# Shaping a nanobody against a Metallosphaera RNA-binding protein

The target is a Metallosphaera RNA-binding protein involved in rRNA processing, or possibly one domain of it.

Target sequence: MERVLPSIVKHVKQVPMGRFVKSVLNEKWLVAANPNLDYSREDPTGLILLDSGGRRVGKVLDVLGPIENPLLLVEPLTREEPRGDVFLEMPRIGRKRGGKR

Starting nanobody: QVQLVESGGGSVQAGGSLRLSCAASGSTSNIILMGWFRQAPGKEREGVAALIVRKGSAYYANSVKGRFTVSLDNAKNTVYLQMNSLKPEDTALYYCAAYVLHILGQPPPDIDEYWGQGTQVTVSA

The target's site spans strands carrying nonpolar Val21, Val24, Leu30, Leu64, Leu71 and Leu73 and charged Lys22 and Asp62, plus loops carrying Leu25, Gly65, Pro66 and Asn69.

Every structure and outcome here is computed, with nothing measured in a laboratory. Each mutant is built on and compared with the parent, the best design so far. Numbering is sequential along each chain, without an antibody scheme, and residues are the nanobody's unless assigned to the target.

## 1. p.Ser57Phe/p.Tyr99Gln

Would swapping the parent for this mutant improve predicted binding?

No, it is a large setback. In the parent, CDR3's Tyr99 lies against target Lys22 and Val24 and hydrogen-bonds to the target's Leu25 backbone, while CDR2's Ser57 grazes target Asp62. The mutant cannot be placed reliably, leaving the cause unresolved.

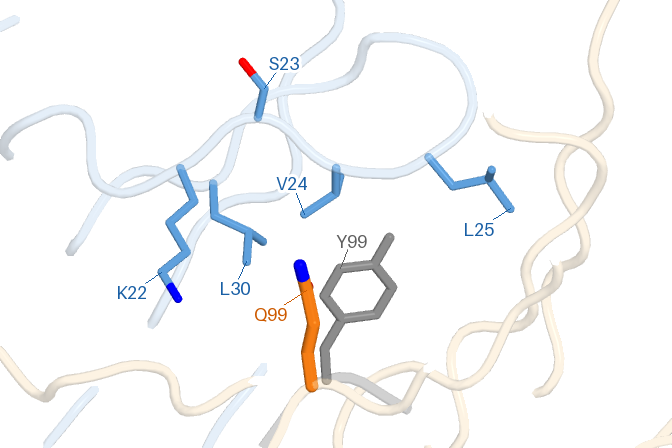
The p.Tyr99Gln change, old side chain gray and new orange, with target Lys22, Val24 and Leu25 in blue. Throughout, dashed lines are the polar contacts of just the one model drawn; only those that persist from model to model count as bonds in the text.

## 2. p.Ile32Leu/p.Pro108Gly

Is this pair predicted to be beneficial, detrimental or neutral?

Beneficial, and both changes carry forward. CDR1's Leu32 meets target Leu64 as isoleucine did, and CDR3's position 108 makes no lasting contact either way. Tyr99 trades packing on target Lys22 for target Leu25, but the contacts do not clearly explain the gain.

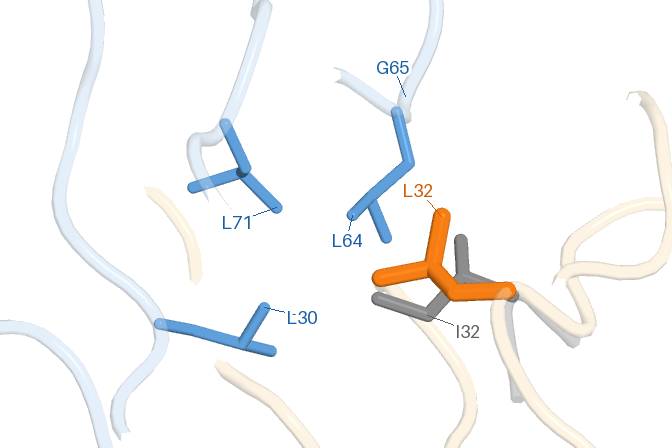
The p.Ile32Leu change beside target Leu30, Leu64 and Leu71.

## 3. p.Tyr99Pro/p.Leu101Ser

Could these changes cost the binder some grip?

Yes, the predicted grip loosens sharply. Pro99 still touches target Leu25 but loses the backbone hydrogen bond and target Val24. Ser101 gives up leucine's contact with target Pro66. Both smaller side chains probably leave nonpolar surface uncovered.

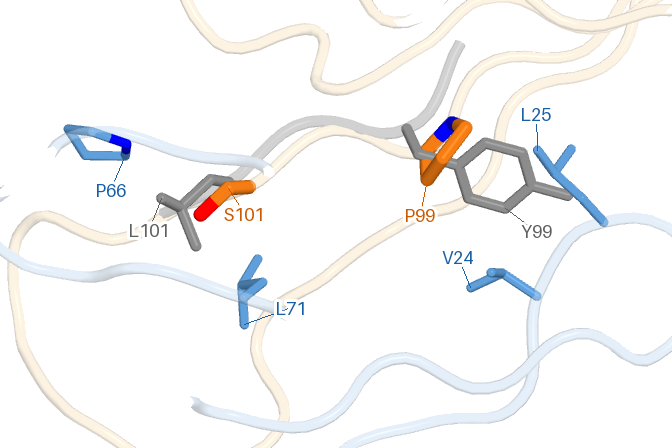
The p.Tyr99Pro/p.Leu101Ser changes with target Val24, Leu25 and Pro66.

## 4. p.Leu101Val/p.Ile111Pro

Would this mutant be expected to improve on the parent?

No, it falls far behind, with no dependable binding orientation. The parent's Leu101 touches target Pro66, while Ile111 contacts target Lys22 and Leu30 and bonds to that lysine through its own backbone. Proline may distort CDR3, though its effect is not isolated.

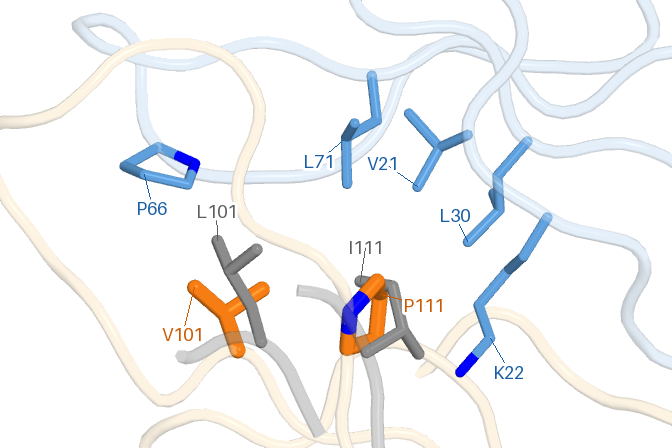
The p.Leu101Val/p.Ile111Pro changes with target Lys22, Leu30 and Pro66.

## 5. p.Ala50Val/p.Tyr99Trp

Which label fits the prediction: beneficial, detrimental or neutral?

Strongly detrimental. CDR2's Val50 keeps alanine's contact with target Leu25. Trp99 rests against target Lys22 and Val24 but loses tyrosine's packing and hydrogen bond with target Leu25, suggesting that an aromatic ring alone is insufficient.

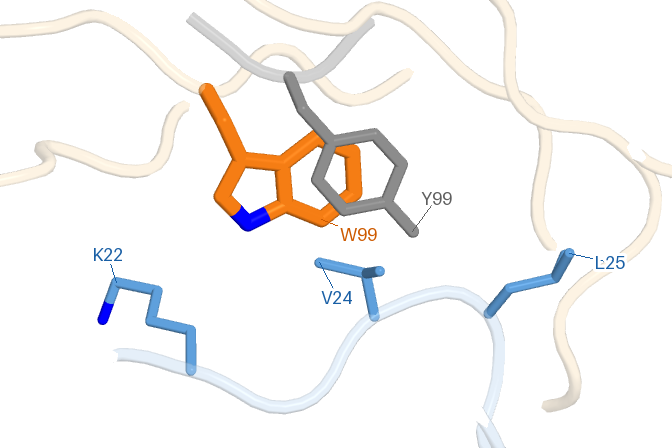
The p.Tyr99Trp change beside target Lys22, Val24 and Leu25.

## 6. p.Tyr59Val/p.Glu113Asp

Might this pair weaken the modelled hold?

Yes, it weakens. CDR2's Tyr59 hydrogen-bonds to target Asp62 and leans on target Leu73, whereas valine only skims that leucine. CDR3's Asp113 retains glutamate's salt bridge to target Lys22 but loses the packing. Shorter reach may matter at either position.

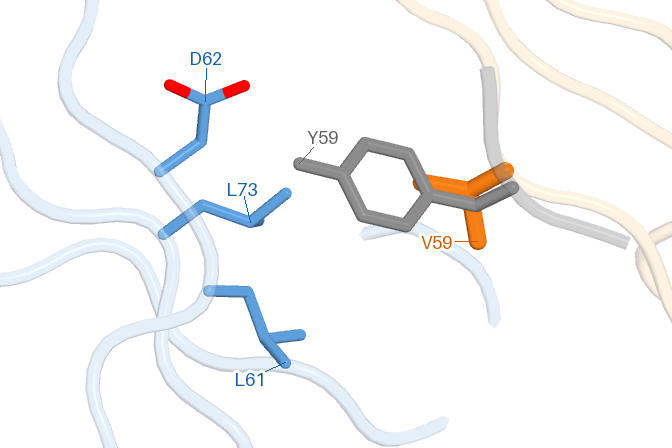
The p.Tyr59Val change beside target Leu61, Asp62 and Leu73.

## 7. p.Arg54Gln/p.Ile111Val

Would adopting this mutant improve predicted binding?

Yes, and it becomes the parent. CDR2's Gln54 hydrogen-bonds to the target's Gly65 backbone, where the parent's arginine has no stable contact. Val111 loses the backbone bond to target Lys22 but keeps its packing and adds target Val21. Either change could supply the gain.

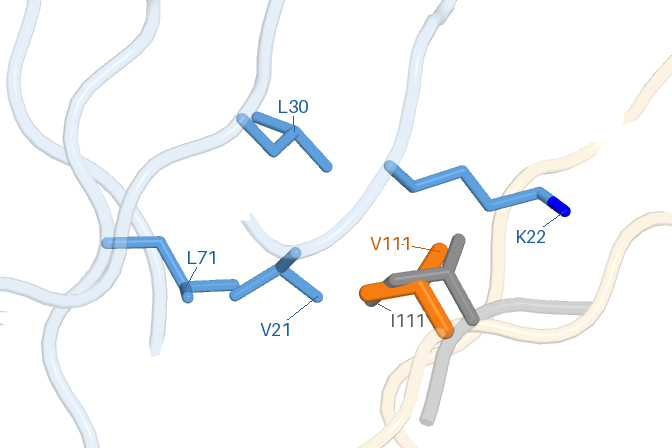
The p.Ile111Val change beside target Val21, Lys22 and Leu30.

## 8. p.Tyr99Leu/p.Val111Ile

Is the computed effect beneficial, detrimental or neutral?

Severely detrimental. The binder shifts, and Leu99 touches target Val24 and Leu25 without tyrosine's hydrogen bond. Ile111 regains its backbone bond to target Lys22 but leaves target Val21. Since earlier parents carry Ile111, Leu99 is the likelier cause.

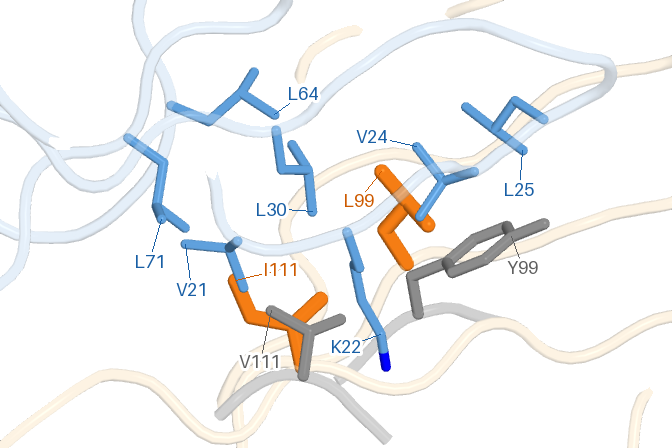
The p.Tyr99Leu/p.Val111Ile changes with target Lys22, Val24, Leu25 and Leu30.

## 9. p.Gln54Leu/p.Leu101Thr

Could the binder lose some predicted grip here?

Yes, the grip loosens. Leucine lacks glutamine's amide, and position 54 loses its bond to target Gly65. The more polar Thr101 still meets target Pro66, while Ile103 leaves target Asn69. Both changes may contribute.

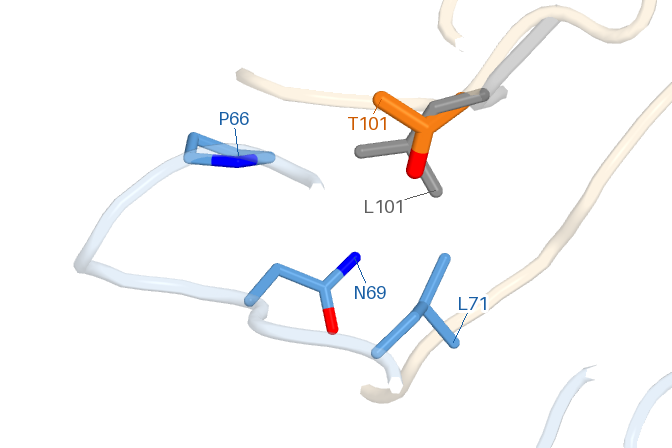
The p.Leu101Thr change beside target Pro66, Asn69 and Leu71.

## 10. p.Tyr59Phe/p.Ile103Leu

Would this mutant be a predicted step up?

No, it is a lateral move, so the parent stays. Phe59 keeps target Leu73 but loses target Leu61, and Leu103 meets target Asn69 as isoleucine does. Tyr59 makes no interface hydrogen bond in this parent, which may make its hydroxyl dispensable.

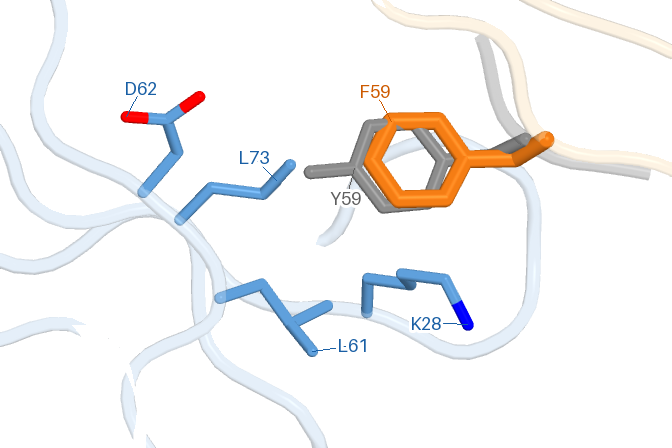
The p.Tyr59Phe change beside target Leu61, Asp62 and Leu73.

## 11. p.Ser57Arg/p.Tyr99Met

Should this pair be called beneficial, detrimental or neutral?

Highly detrimental, as modelled. Arg57 gains a salt bridge to target Asp62, but Met99, though touching target Val24 and Leu25, lacks tyrosine's hydrogen bond. Leu32, Leu33 and Gln54 also lose contacts, and these losses may outweigh the new charge pairing.

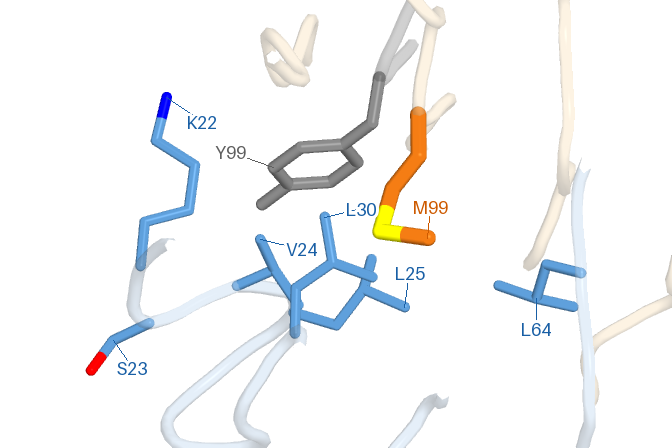
The p.Tyr99Met change beside target Lys22, Val24 and Leu25.

## 12. p.Leu101Arg/p.Ile103Phe

Could these changes loosen the computed hold?

Yes, greatly. Arg101 leaves target Pro66, hydrogen-bonds to target Asn69 and touches target Leu71, while position 103 moves from that asparagine to the proline. Placing a charge against nonpolar surface may cost more than the new bonds return.

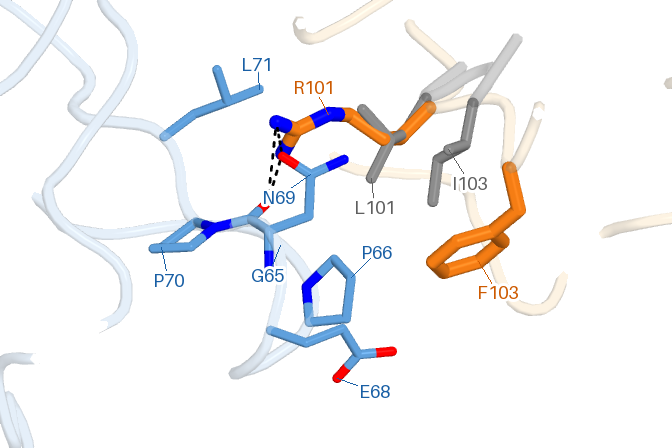
The p.Leu101Arg/p.Ile103Phe changes with target Pro66, Asn69 and Leu71.

## 13. p.Lys55Arg/p.Leu101Trp

Would trading the parent for this mutant help predicted binding?

No, it is a major setback. CDR2's Arg55 preserves the salt bridge to target Asp62 but loses lysine's bond to the target's Val63 backbone. Trp101 keeps target Pro66 and adds target Asn69. The lost bond or tryptophan's size could be responsible.

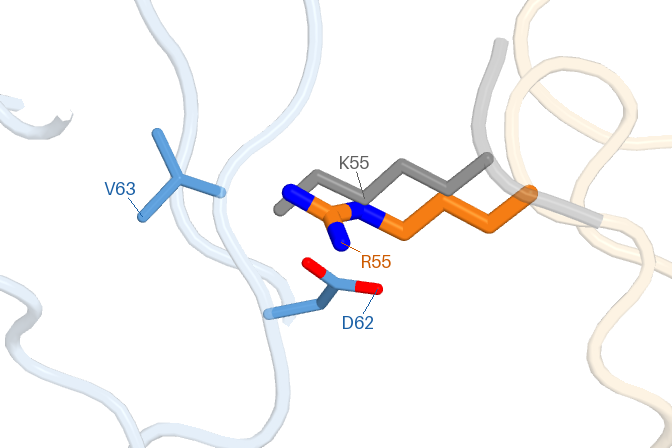
The p.Lys55Arg change beside target Asp62 and Val63.

## 14. p.Ala50Leu/p.Ser57His

Is the expected effect beneficial, detrimental or neutral?

Beneficial, making this the new parent. Ala50 reaches only target Leu25, whereas leucine spans the target's Val24, Leu25 and Leu73. His57 hydrogen-bonds to target Asp62, which serine hardly reaches. Fuller nonpolar packing and the added bond plausibly both help.

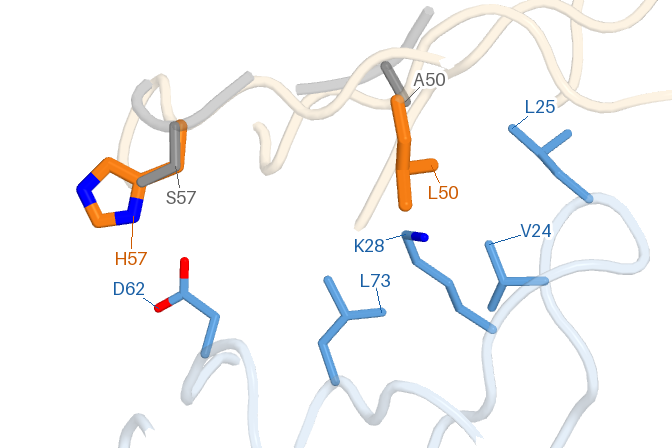
The p.Ala50Leu/p.Ser57His changes with target Val24, Leu25, Asp62 and Leu73.

## 15. p.Leu33Ala/p.Lys55Arg

Might this pair cost some modelled grip?

Yes, the grip slackens. CDR1's Leu33 covers the target's Val24, Leu30 and Leu64, all lost with the shorter alanine. Arg55 again misses the target's Val63 backbone, and Tyr99 loses its hydrogen bond, so several causes are possible.

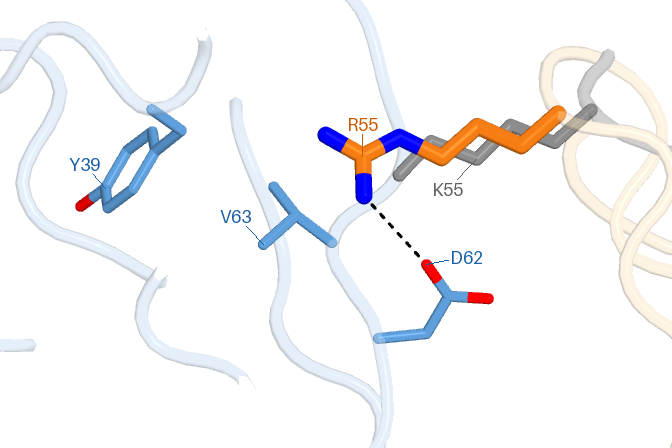
The p.Lys55Arg change with target Tyr39, Asp62 and Val63.

## 16. p.Leu33Asp/p.Val111Met

Would this mutant be expected to bind better than the parent?

No, it fares far worse, and no trustworthy complex emerges. Aspartate may bring charge into Leu33's nonpolar patch, and methionine may crowd Val111's place against the target's Val21, Lys22 and Leu30.

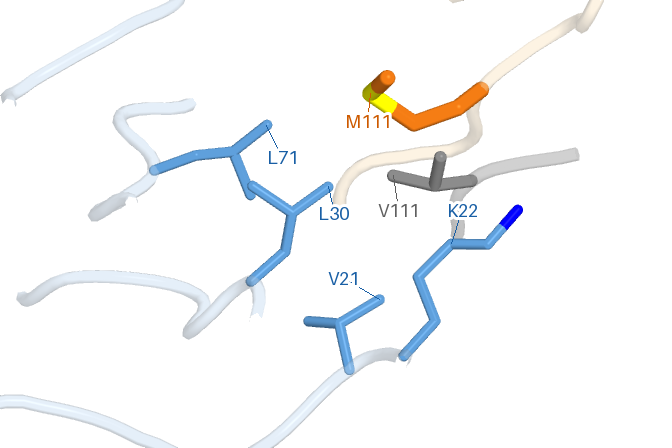
The p.Val111Met change beside target Val21, Lys22 and Leu30.

## 17. p.Leu32Asp/p.Leu101Asp

Which describes the prediction: beneficial, detrimental or neutral?

Detrimental, by a wide margin. Asp32, like leucine, only brushes the target around its Leu64. Asp101 keeps target Pro66 and hydrogen-bonds to target Asn69, but Tyr99 loses its own bond. Stripping water from carboxylates near nonpolar residues is probably costly.

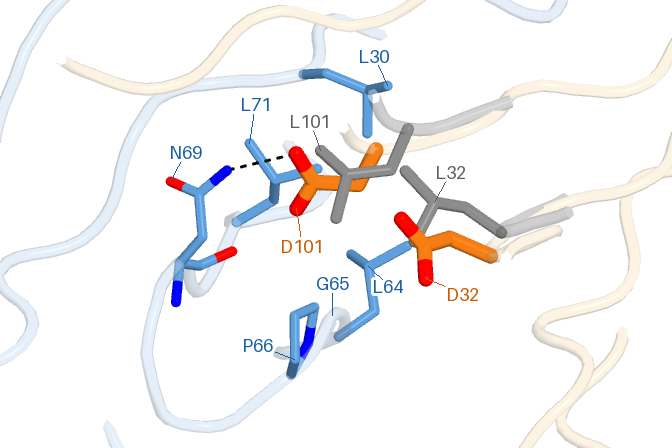
The p.Leu32Asp/p.Leu101Asp changes with target Leu64, Pro66, Asn69 and Leu71.

## 18. p.Leu101Phe/p.Asp110Tyr

Could these changes reduce the predicted grip?

No, it stays about the same, and the parent remains. Phe101 extends beyond target Pro66 to the target's Asn69 and Leu71, while Ile103 loses that asparagine, perhaps offsetting the gain. Tyr110 gives up aspartate's faint contact with target Val21.

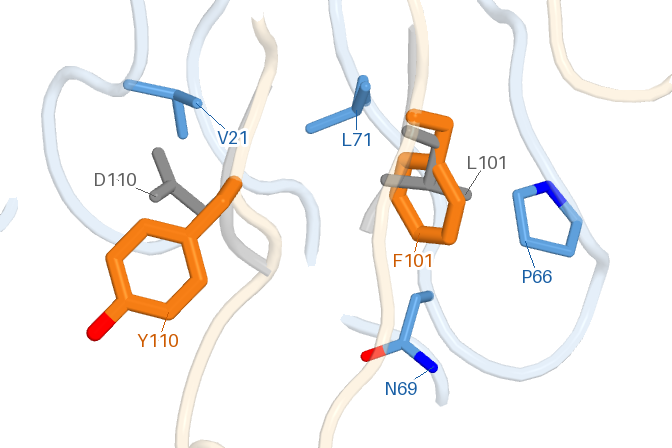
The p.Leu101Phe/p.Asp110Tyr changes with target Val21, Pro66, Asn69 and Leu71.

## What this target wants

Mutant 14 is the best design, carrying p.Ile32Leu/p.Ala50Leu/p.Arg54Gln/p.Ser57His/p.Pro108Gly/p.Ile111Val. It is predicted to be far better than the start, with a confidently modelled interface.

Final sequence: QVQLVESGGGSVQAGGSLRLSCAASGSTSNILLMGWFRQAPGKEREGVALLIVQKGHAYYANSVKGRFTVSLDNAKNTVYLQMNSLKPEDTALYYCAAYVLHILGQPGPDVDEYWGQGTQVTVSA

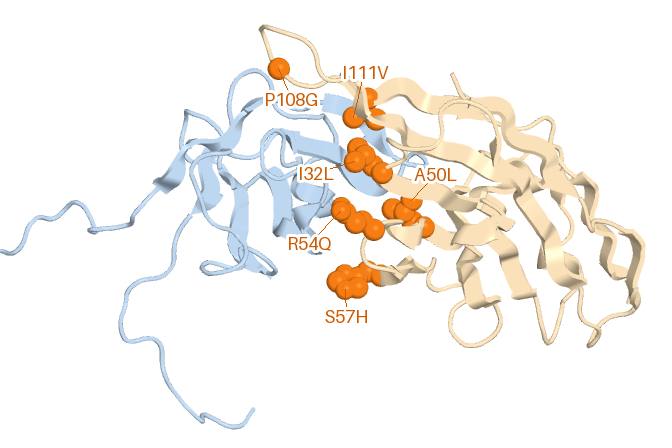
The final complex, target pale blue and nanobody pale orange, with side chains that differ from the start as orange spheres.

The predictions favor nonpolar side chains over the target's nonpolar surface: Leu33, Leu50 and Ile52 across the target's Val24, Leu25, Leu30, Leu64 and Leu73, Val111 near target Val21, an aromatic ring at 59, and leucine or phenylalanine at 101 against target Pro66.

They also favor well-placed polar groups: Tyr99 bonding to the target's Leu25 backbone, Lys55 reaching both target Asp62 and the target's Val63 backbone, and His57 bonding to the same aspartate.

Because changes come in pairs, these individual preferences are inferences. The most consistent is to keep Tyr99, as every mutant replacing it fares far worse. The predictions also discourage charge at 32, 33 or 101, small side chains at 33 or 59, and arginine at 55.